An antibody Fv against the thioredoxin domain of human endoplasmic reticulum resident protein 27

The starting Fv sat across several target loops and an adjoining helix, with both chains in contact. Every structure and binding effect described here was computed, and none was measured.

Target: EPTWLTDVPAAMEFIAATEVAVIGFFQDLEIPAVPILHSMVQKFPGVSFGISTDSEVLTHYNITGNTICLFRLVDNEQLNLEDEDIESIDATKLSRFIEINSLHMVTEYNPVTV

Starting design: VH: QVQLQESGPGLVKPSETLSLTCTVSGFPKKTYFVHWVRQAPGKGLEWLGVIYNNGNTIYNTPFTSRLTISVDTSKNQFSLKLSSVTAADTAVYYCARFRSSSNYHWGQGTLVTVSS VL: EIVLTQSPDFQSVTPKEKVTITCRASQSVNNRLHWYQQKPDQSPKLLIKHANKLASGIPSRFSGSGSGTDFTLTINSLEAEDAATYYCQQDTGLPMTFGQGTKLEIK

Numbering is sequential along each chain. Binder residues carry VH or VL, and all others belong to the target.

VH Tyr52 hydrogen-bonded to the Leu29 backbone and lay against Leu29, Glu30, Ile31, Val34 and Pro35. Around it, VH Phe33 and VH Arg99 met Glu30, while VH Asn54, VH Asn56 and VH Ile58 lined the helix. VL Leu94 bridged Trp4 and Leu29, and CDR-L1 made hydrogen bonds to Trp4, Thr6 and Asp54. Each mutant was made from the best design so far, called the template.

1. VL Asn52 went to Thr, VL Thr92 to Ser and VL Gly93 to Gln. The first had no steady contact, and the others grazed the surface around Trp4 and Leu29. Carrying these substitutions, the binder formed a weaker predicted interaction than the template. VL Ser92 bonded to Thr53 and VL Gln93 met Trp4, but losses elsewhere, including the VH Arg99 salt bridge to Glu30, may have outweighed this.

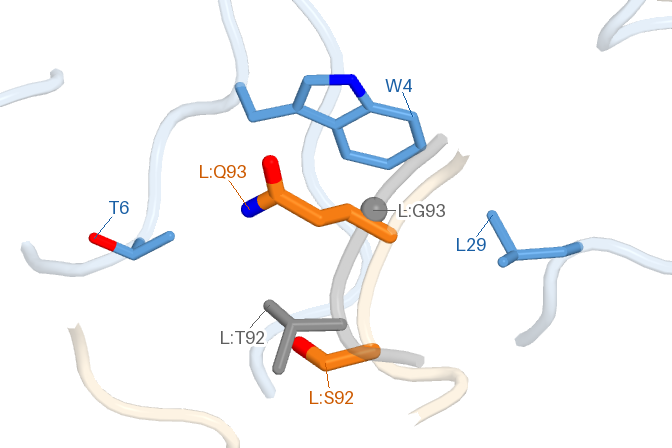
VL Thr92 to Ser and VL Gly93 to Gln, with old side chains gray, new ones orange, and target Trp4, Thr6 and Leu29 blue. Here and below, any dashes link polar atoms that lie close in one sampled model; the text counts only contacts that most of the models share.

2. VH Phe33, against Leu29 and Glu30, became Glu, and VH Ile58, against Val34, Pro35 and His38, became Gly. The computed call on binding was strongly unfavorable. No reliable pose emerged, plausibly because hydrophobic packing was stripped away and an acid placed beside Glu30.

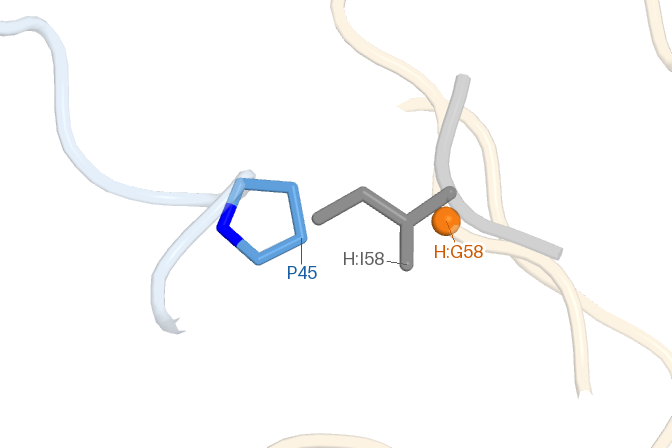
VH Ile58 to Gly, with the old binder laid onto the new pose and target Pro45 drawn.

3. VH Phe33 to Arg and VH Arg99 to Tyr replaced the ring on Leu29 and the salt bridge to Glu30. Built from the template, this mutant was predicted to be much the weaker binder. It could not be placed with confidence, perhaps again for want of the ring, though neither substitution was isolated.

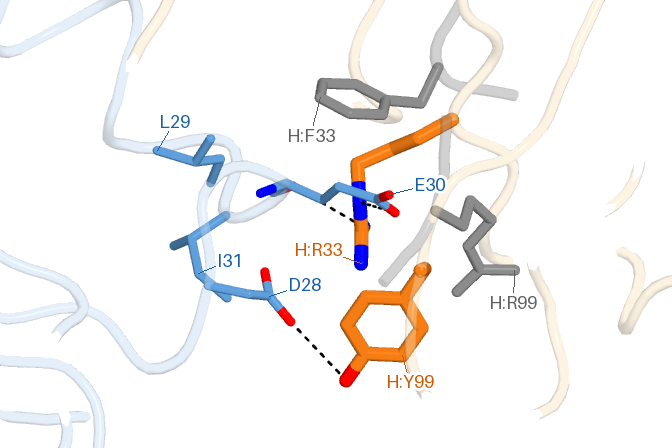
VH Phe33 to Arg and VH Arg99 to Tyr, with target Asp28 through Ile31.

4. VH Tyr52, bonded to the Leu29 backbone, became Phe, and VL Gly93, grazing Trp4 and Leu29, became Leu. The modelled interface was far less stable, with no dependable pose. Phenylalanine lacks the hydrogen-bonding hydroxyl, a likely cost, although the leucine may have contributed.

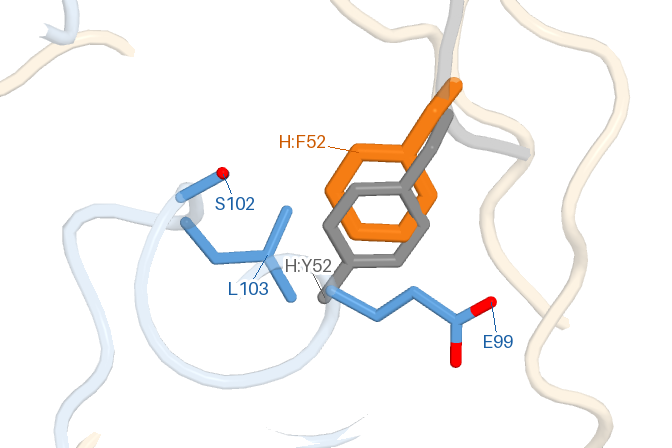
VH Tyr52 to Phe, with the old binder laid onto the new pose and target Glu99, Ser102 and Leu103 drawn.

5. VH Arg99, salt-bridged to Glu30, and VL Asn30, hydrogen-bonded to Asp54, both became Ser. With these adopted, the target was expected to be held slightly more tightly, and the mutant became the template. VL Ser30 kept its bond, while VH Ser99 only brushed Glu30. The salt bridge may not have repaid the cost of confining a long, charged side chain.

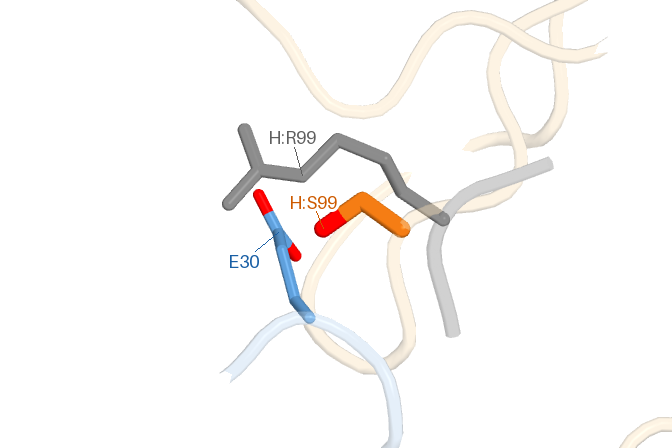
VH Arg99 to Ser, with target Glu30.

6. VL Gly93, near Trp4, became Gln, and VL Leu94, which touched Trp4 and Leu29 and bonded to Trp4 through its backbone, became Tyr. When these were introduced, the predicted complex was far weaker. VL Gln93 reached Trp4, but VL Tyr94 left it and bonded to the Leu29 backbone. Losing the backbone link to Trp4 probably hurt in this setting.

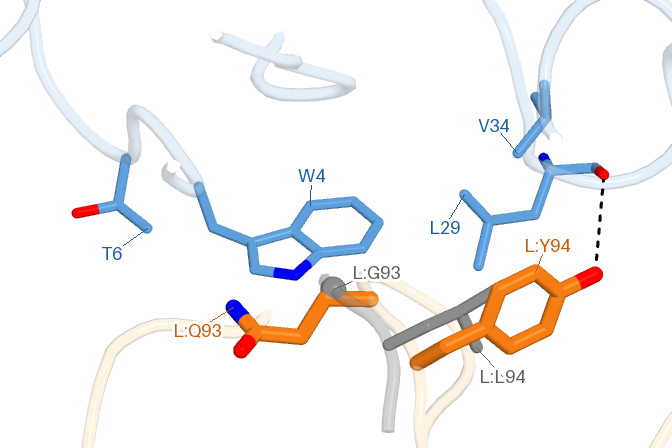
VL Leu94 to Tyr and VL Gly93 to Gln, with target Trp4, Thr6, Leu29 and Val34.

7. VH Asn53, just reaching Pro32, became Leu, and VH Ser100, just reaching Asp28 and Glu30, became Lys. The resulting interaction roughly matched the template's in the prediction, and neither substitution was kept. VH Lys100 bonded to the Gln27 backbone and leaned on Asp28, gains perhaps offset by VH Tyr52 leaving Pro32.

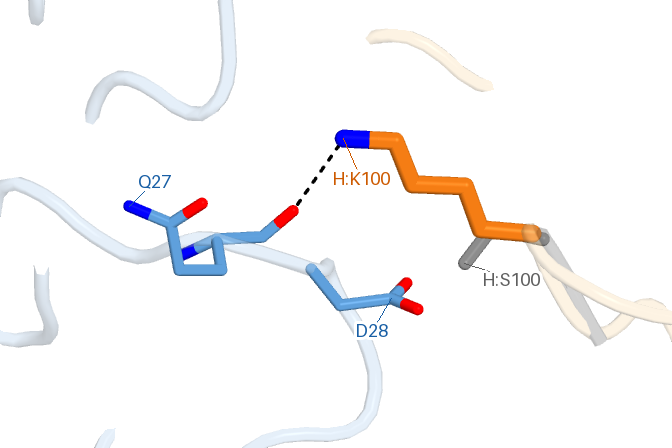
VH Ser100 to Lys, with target Gln27 and Asp28.

8. VL Arg32, skimming Gln27 and Thr53, became Lys, and VL Leu94, on Trp4 and Leu29, became Tyr. The computed effect on binding was favorable, and both entered the template. This time VL Tyr94 kept the backbone bond to Trp4 and the packing on both residues, while VL Lys32 merely skimmed Thr53. The larger ring may have covered that hydrophobic patch better, but the credit could not be divided.

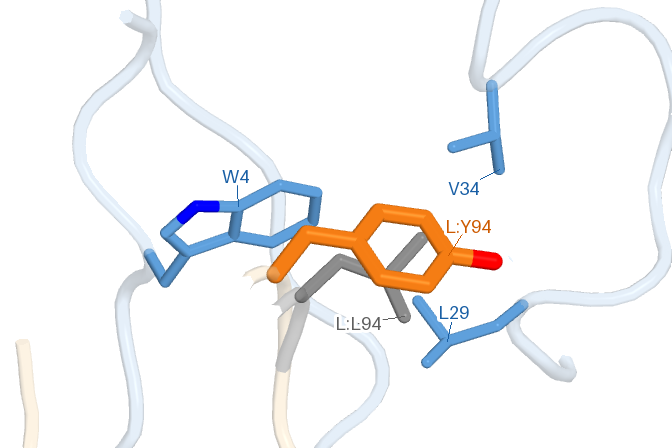
VL Leu94 to Tyr, with target Trp4, Leu29 and Val34.

9. VH Asn56, resting on Pro35, became Phe, and VL Gly93, near Trp4 and Leu29, became Gln. This mutant was modelled as the weaker binder. VH Phe56 added His38 and VL Gln93 met Trp4, but the pose shifted, taking VH Tyr52 off Glu30 and Pro32 and VH Ile58 off Pro35. The new ring may have displaced its neighbours.

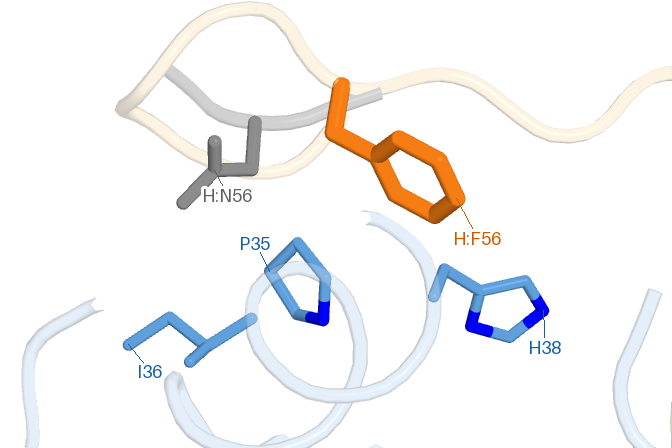
VH Asn56 to Phe, with target Pro35, Ile36 and His38.

10. VH Val34, without steady target contact, became Leu, and VL Gly93, lightly touching Trp4 and Leu29, became Ile. The predicted interface was slightly less stable. VL Ile93 packed against Trp4 and VL Lys32 engaged Gln27 and Asp28, but CDR-L1 lost bonds to Thr6 and Asp54, and VH Ile58 left His38. The trade seemed nearly even.

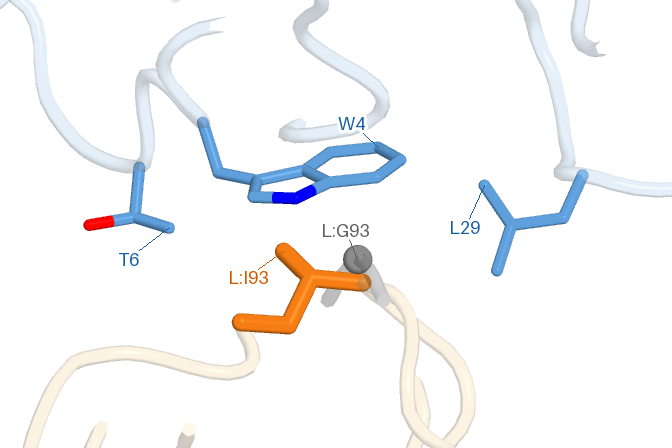
VL Gly93 to Ile, with target Trp4, Thr6 and Leu29.

11. VH Asn56 to Phe, VL Thr92 to Ser and VL Gly93 to Gln changed residues lying on Pro35, on Thr6 and near Trp4, respectively. The target was expected to be held more weakly. Despite new contacts with His38, Thr53 and Trp4, the pose shifted and shed the same VH contacts as in mutant 9, adding to the suspicion against VH Phe56.

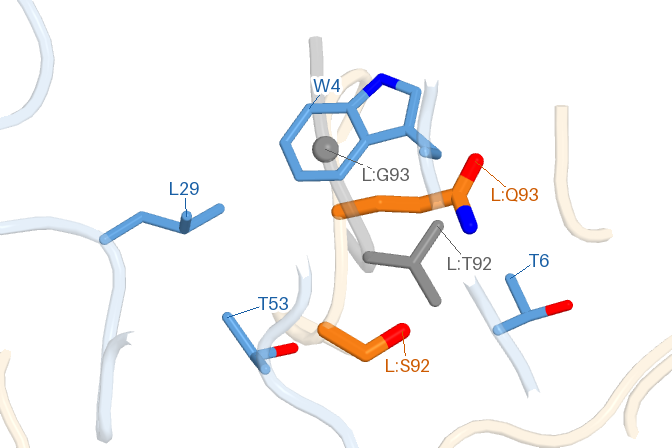
VL Thr92 to Ser and VL Gly93 to Gln, with target Trp4, Thr6, Leu29 and Thr53.

12. VH Val34 went to Leu, VH Ser102 to Glu and VL Gly93 to Gln. The VH pair had no steady contacts, and the glycine grazed Trp4 and Leu29. The modelled complex was tighter, and all three were carried forward. VL Gln93 lay against Trp4, VL Lys32 engaged Gln27 and Asp28, and VL Ser30 moved its bond from Asp54 to Ser55. Since the same glutamine had appeared in weaker mutants, the VH substitutions may have helped indirectly, though contacts did not show how.

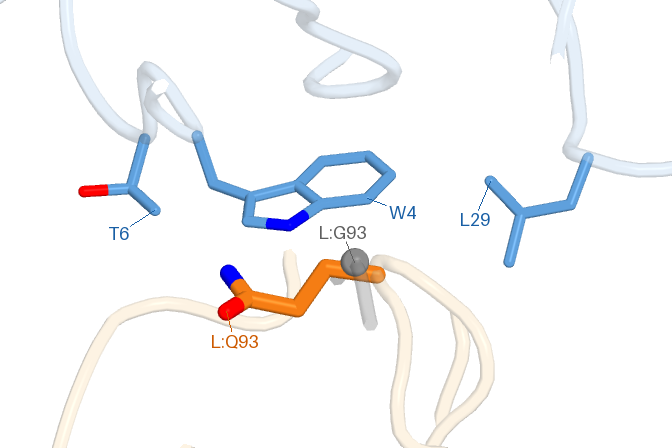
VL Gly93 to Gln, with target Trp4, Thr6 and Leu29.

13. VH Ser99 to Arg, VL Ser30 to Asn and VL Gln93 to Gly restored starting residues where the template bonded to Glu30, bonded to Ser55 and touched Trp4. Carrying these, the binder formed a weaker predicted interaction. VH Arg99 regained its Glu30 salt bridge, but VH Arg97 lost the one it had acquired, suggesting competition. VL Asn30 bonded to Asp54, and VL Gly93 scarcely reached Trp4.

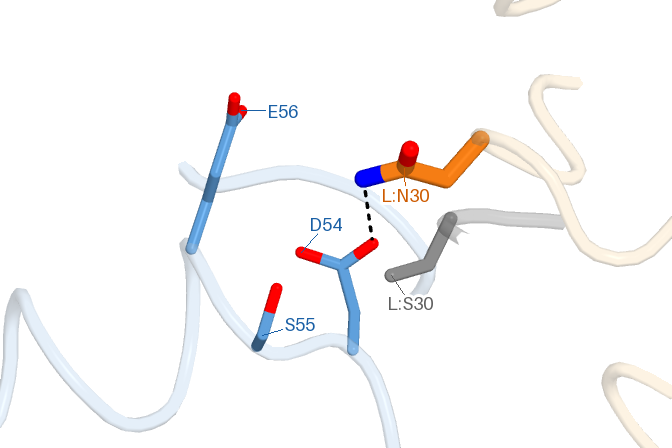
VL Ser30 to Asn, with target Asp54, Ser55 and Glu56.

14. VH Ser99, bonded to Glu30, became Arg, and VL Gln93, against Trp4, became Ile. The computed call was unfavorable. VL Ile93 kept the Trp4 contact, while VH Arg99 again took Glu30 from VH Arg97. A small residue at VH 99 probably left room for the better arrangement.

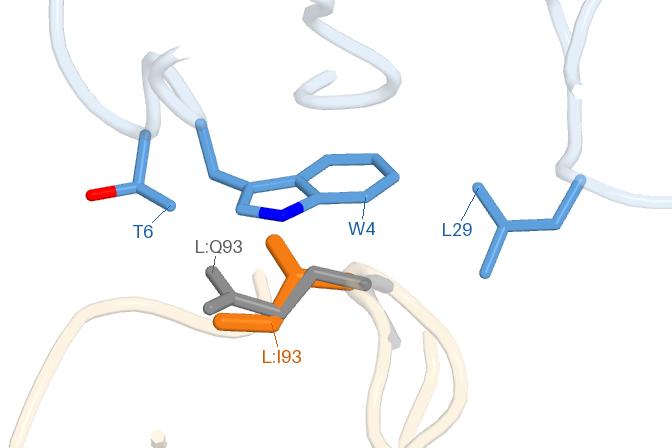
VL Gln93 to Ile, with target Trp4, Thr6 and Leu29.

15. VH Asn56 on Pro35 became Leu, VL Gln93 on Trp4 became Val, and VL Tyr94 on Trp4 and Leu29 became Gln. The mutant was predicted to be by far the weaker binder. Each position kept its partners and VH Leu56 added Ile36, yet VH Phe33 left Leu29, and VH Tyr52 and VH Arg97 lost contacts with Glu30. The damage seemed to spread to the central loop.

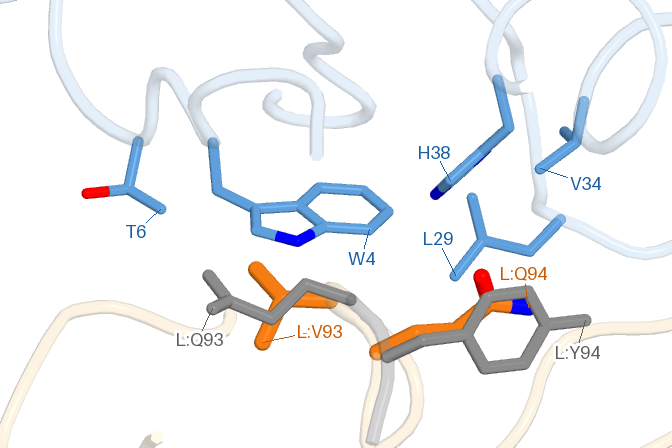
VL Tyr94 to Gln and VL Gln93 to Val, with target Trp4, Thr6, Leu29, Val34 and His38.

16. VH Tyr52, covering Leu29 through Pro32 and Pro35, became Gln, and VH Ser100, bonded to Asp28, became Asn. The modelled interface was much less stable. VH Asn100 preserved the Asp28 contacts, whereas VH Gln52 retained only Pro32, making the lost ring and Leu29 bond the likelier cause.

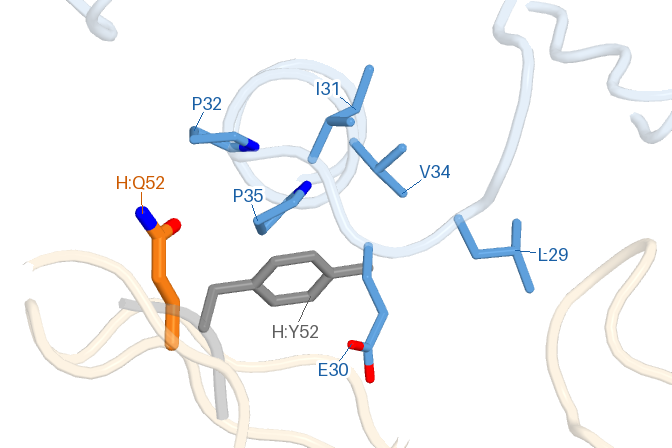
VH Tyr52 to Gln, with target Leu29 through Pro32, Val34 and Pro35.

17. VH Asn54 went to Asp, VL Lys32 to Asn and VL Thr92 to Ser. The first had brushed Pro32 and Ile36, the lysine had bonded to the Gln27 and Thr53 backbones beside Asp28, and the threonine had bonded to Thr53. The expected hold on the target was weaker. VL Ser92 added a bond to Thr53, but VL Asn32 hardly reached the target, probably being too short, and also lacked a charge to complement Asp28.

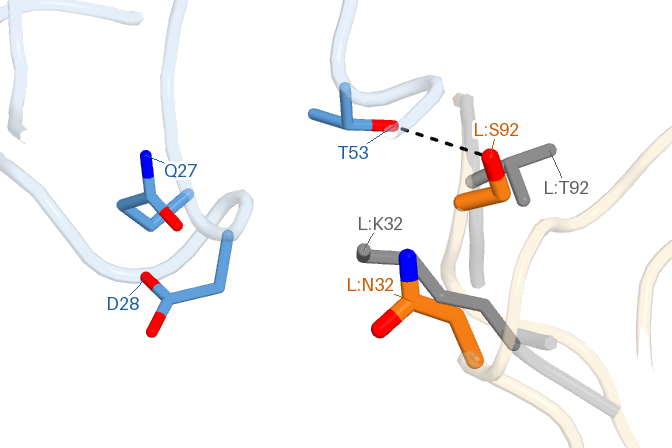
VL Thr92 to Ser and VL Lys32 to Asn, with target Gln27, Asp28 and Thr53.

18. VL Ser30, on Asp54 and bonded to Ser55, became Leu, and VL Lys32, spanning Gln27, Asp28 and Thr53, became Ser. With these introduced, the computed complex was far weaker. VL Leu30 touched Asp54 without a hydrogen bond, and VL Ser32 made no steady contact. This polar, acidic patch apparently needed donors that could reach it.

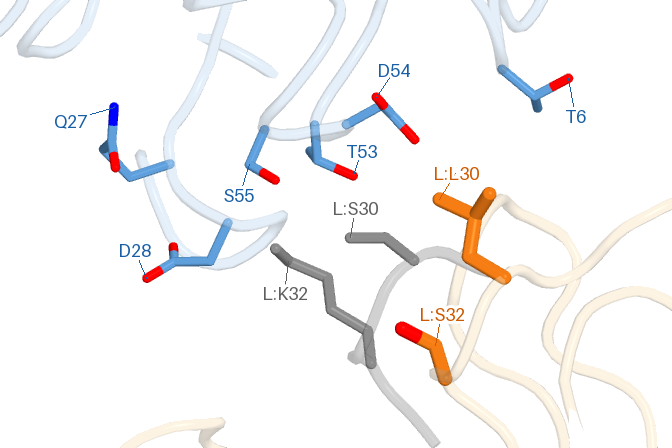
VL Ser30 to Leu and VL Lys32 to Ser, with target Gln27, Asp28 and Thr53 through Ser55.

Mutant 12 was the best overall, with a confidently modelled interface and far better predicted binding than the start. It carried VH Val34 to Leu, VH Arg99 to Ser, VH Ser102 to Glu, VL Asn30 to Ser, VL Arg32 to Lys, VL Gly93 to Gln and VL Leu94 to Tyr.

Final design: VH: QVQLQESGPGLVKPSETLSLTCTVSGFPKKTYFLHWVRQAPGKGLEWLGVIYNNGNTIYNTPFTSRLTISVDTSKNQFSLKLSSVTAADTAVYYCARFSSSENYHWGQGTLVTVSS VL: EIVLTQSPDFQSVTPKEKVTITCRASQSVSNKLHWYQQKPDQSPKLLIKHANKLASGIPSRFSGSGSGTDFTLTINSLEAEDAATYYCQQDTQYPMTFGQGTKLEIK

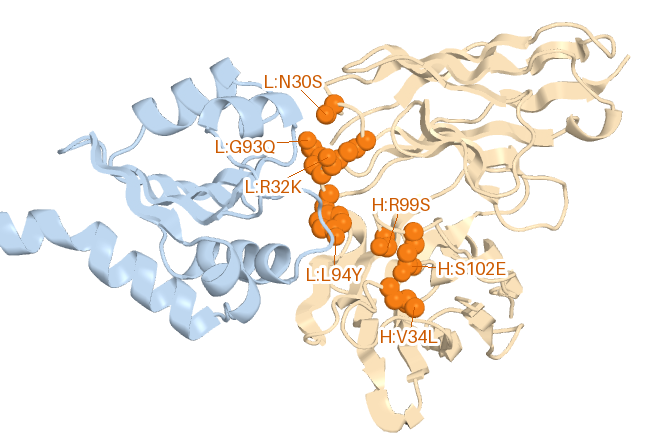
The final complex, with the target pale blue, the binder pale orange and side chains differing from the start as orange spheres.

The predictions favored an aromatic grip on the Leu29 and Glu30 loop, from VH Phe33 and VH Tyr52 with its hydroxyl. The acidic surface preferred well-placed donors and charges: VH Arg97 and a small VH Ser99 at Glu30, VH Ser100 and a long VL Lys32 at Asp28, and VL Ser30 at Asp54 and Ser55. Trp4 was best served by VL Tyr94 with its backbone bond intact, alongside VL Gln93, although both depended on their background.

Substitutions always came in groups, so these preferences remained inferences. The predictions argued against removing the VH aromatics, enlarging VH 56 beside the helix, shortening VL 32, or gaining peripheral contacts at the expense of the hold on Leu29 and Glu30.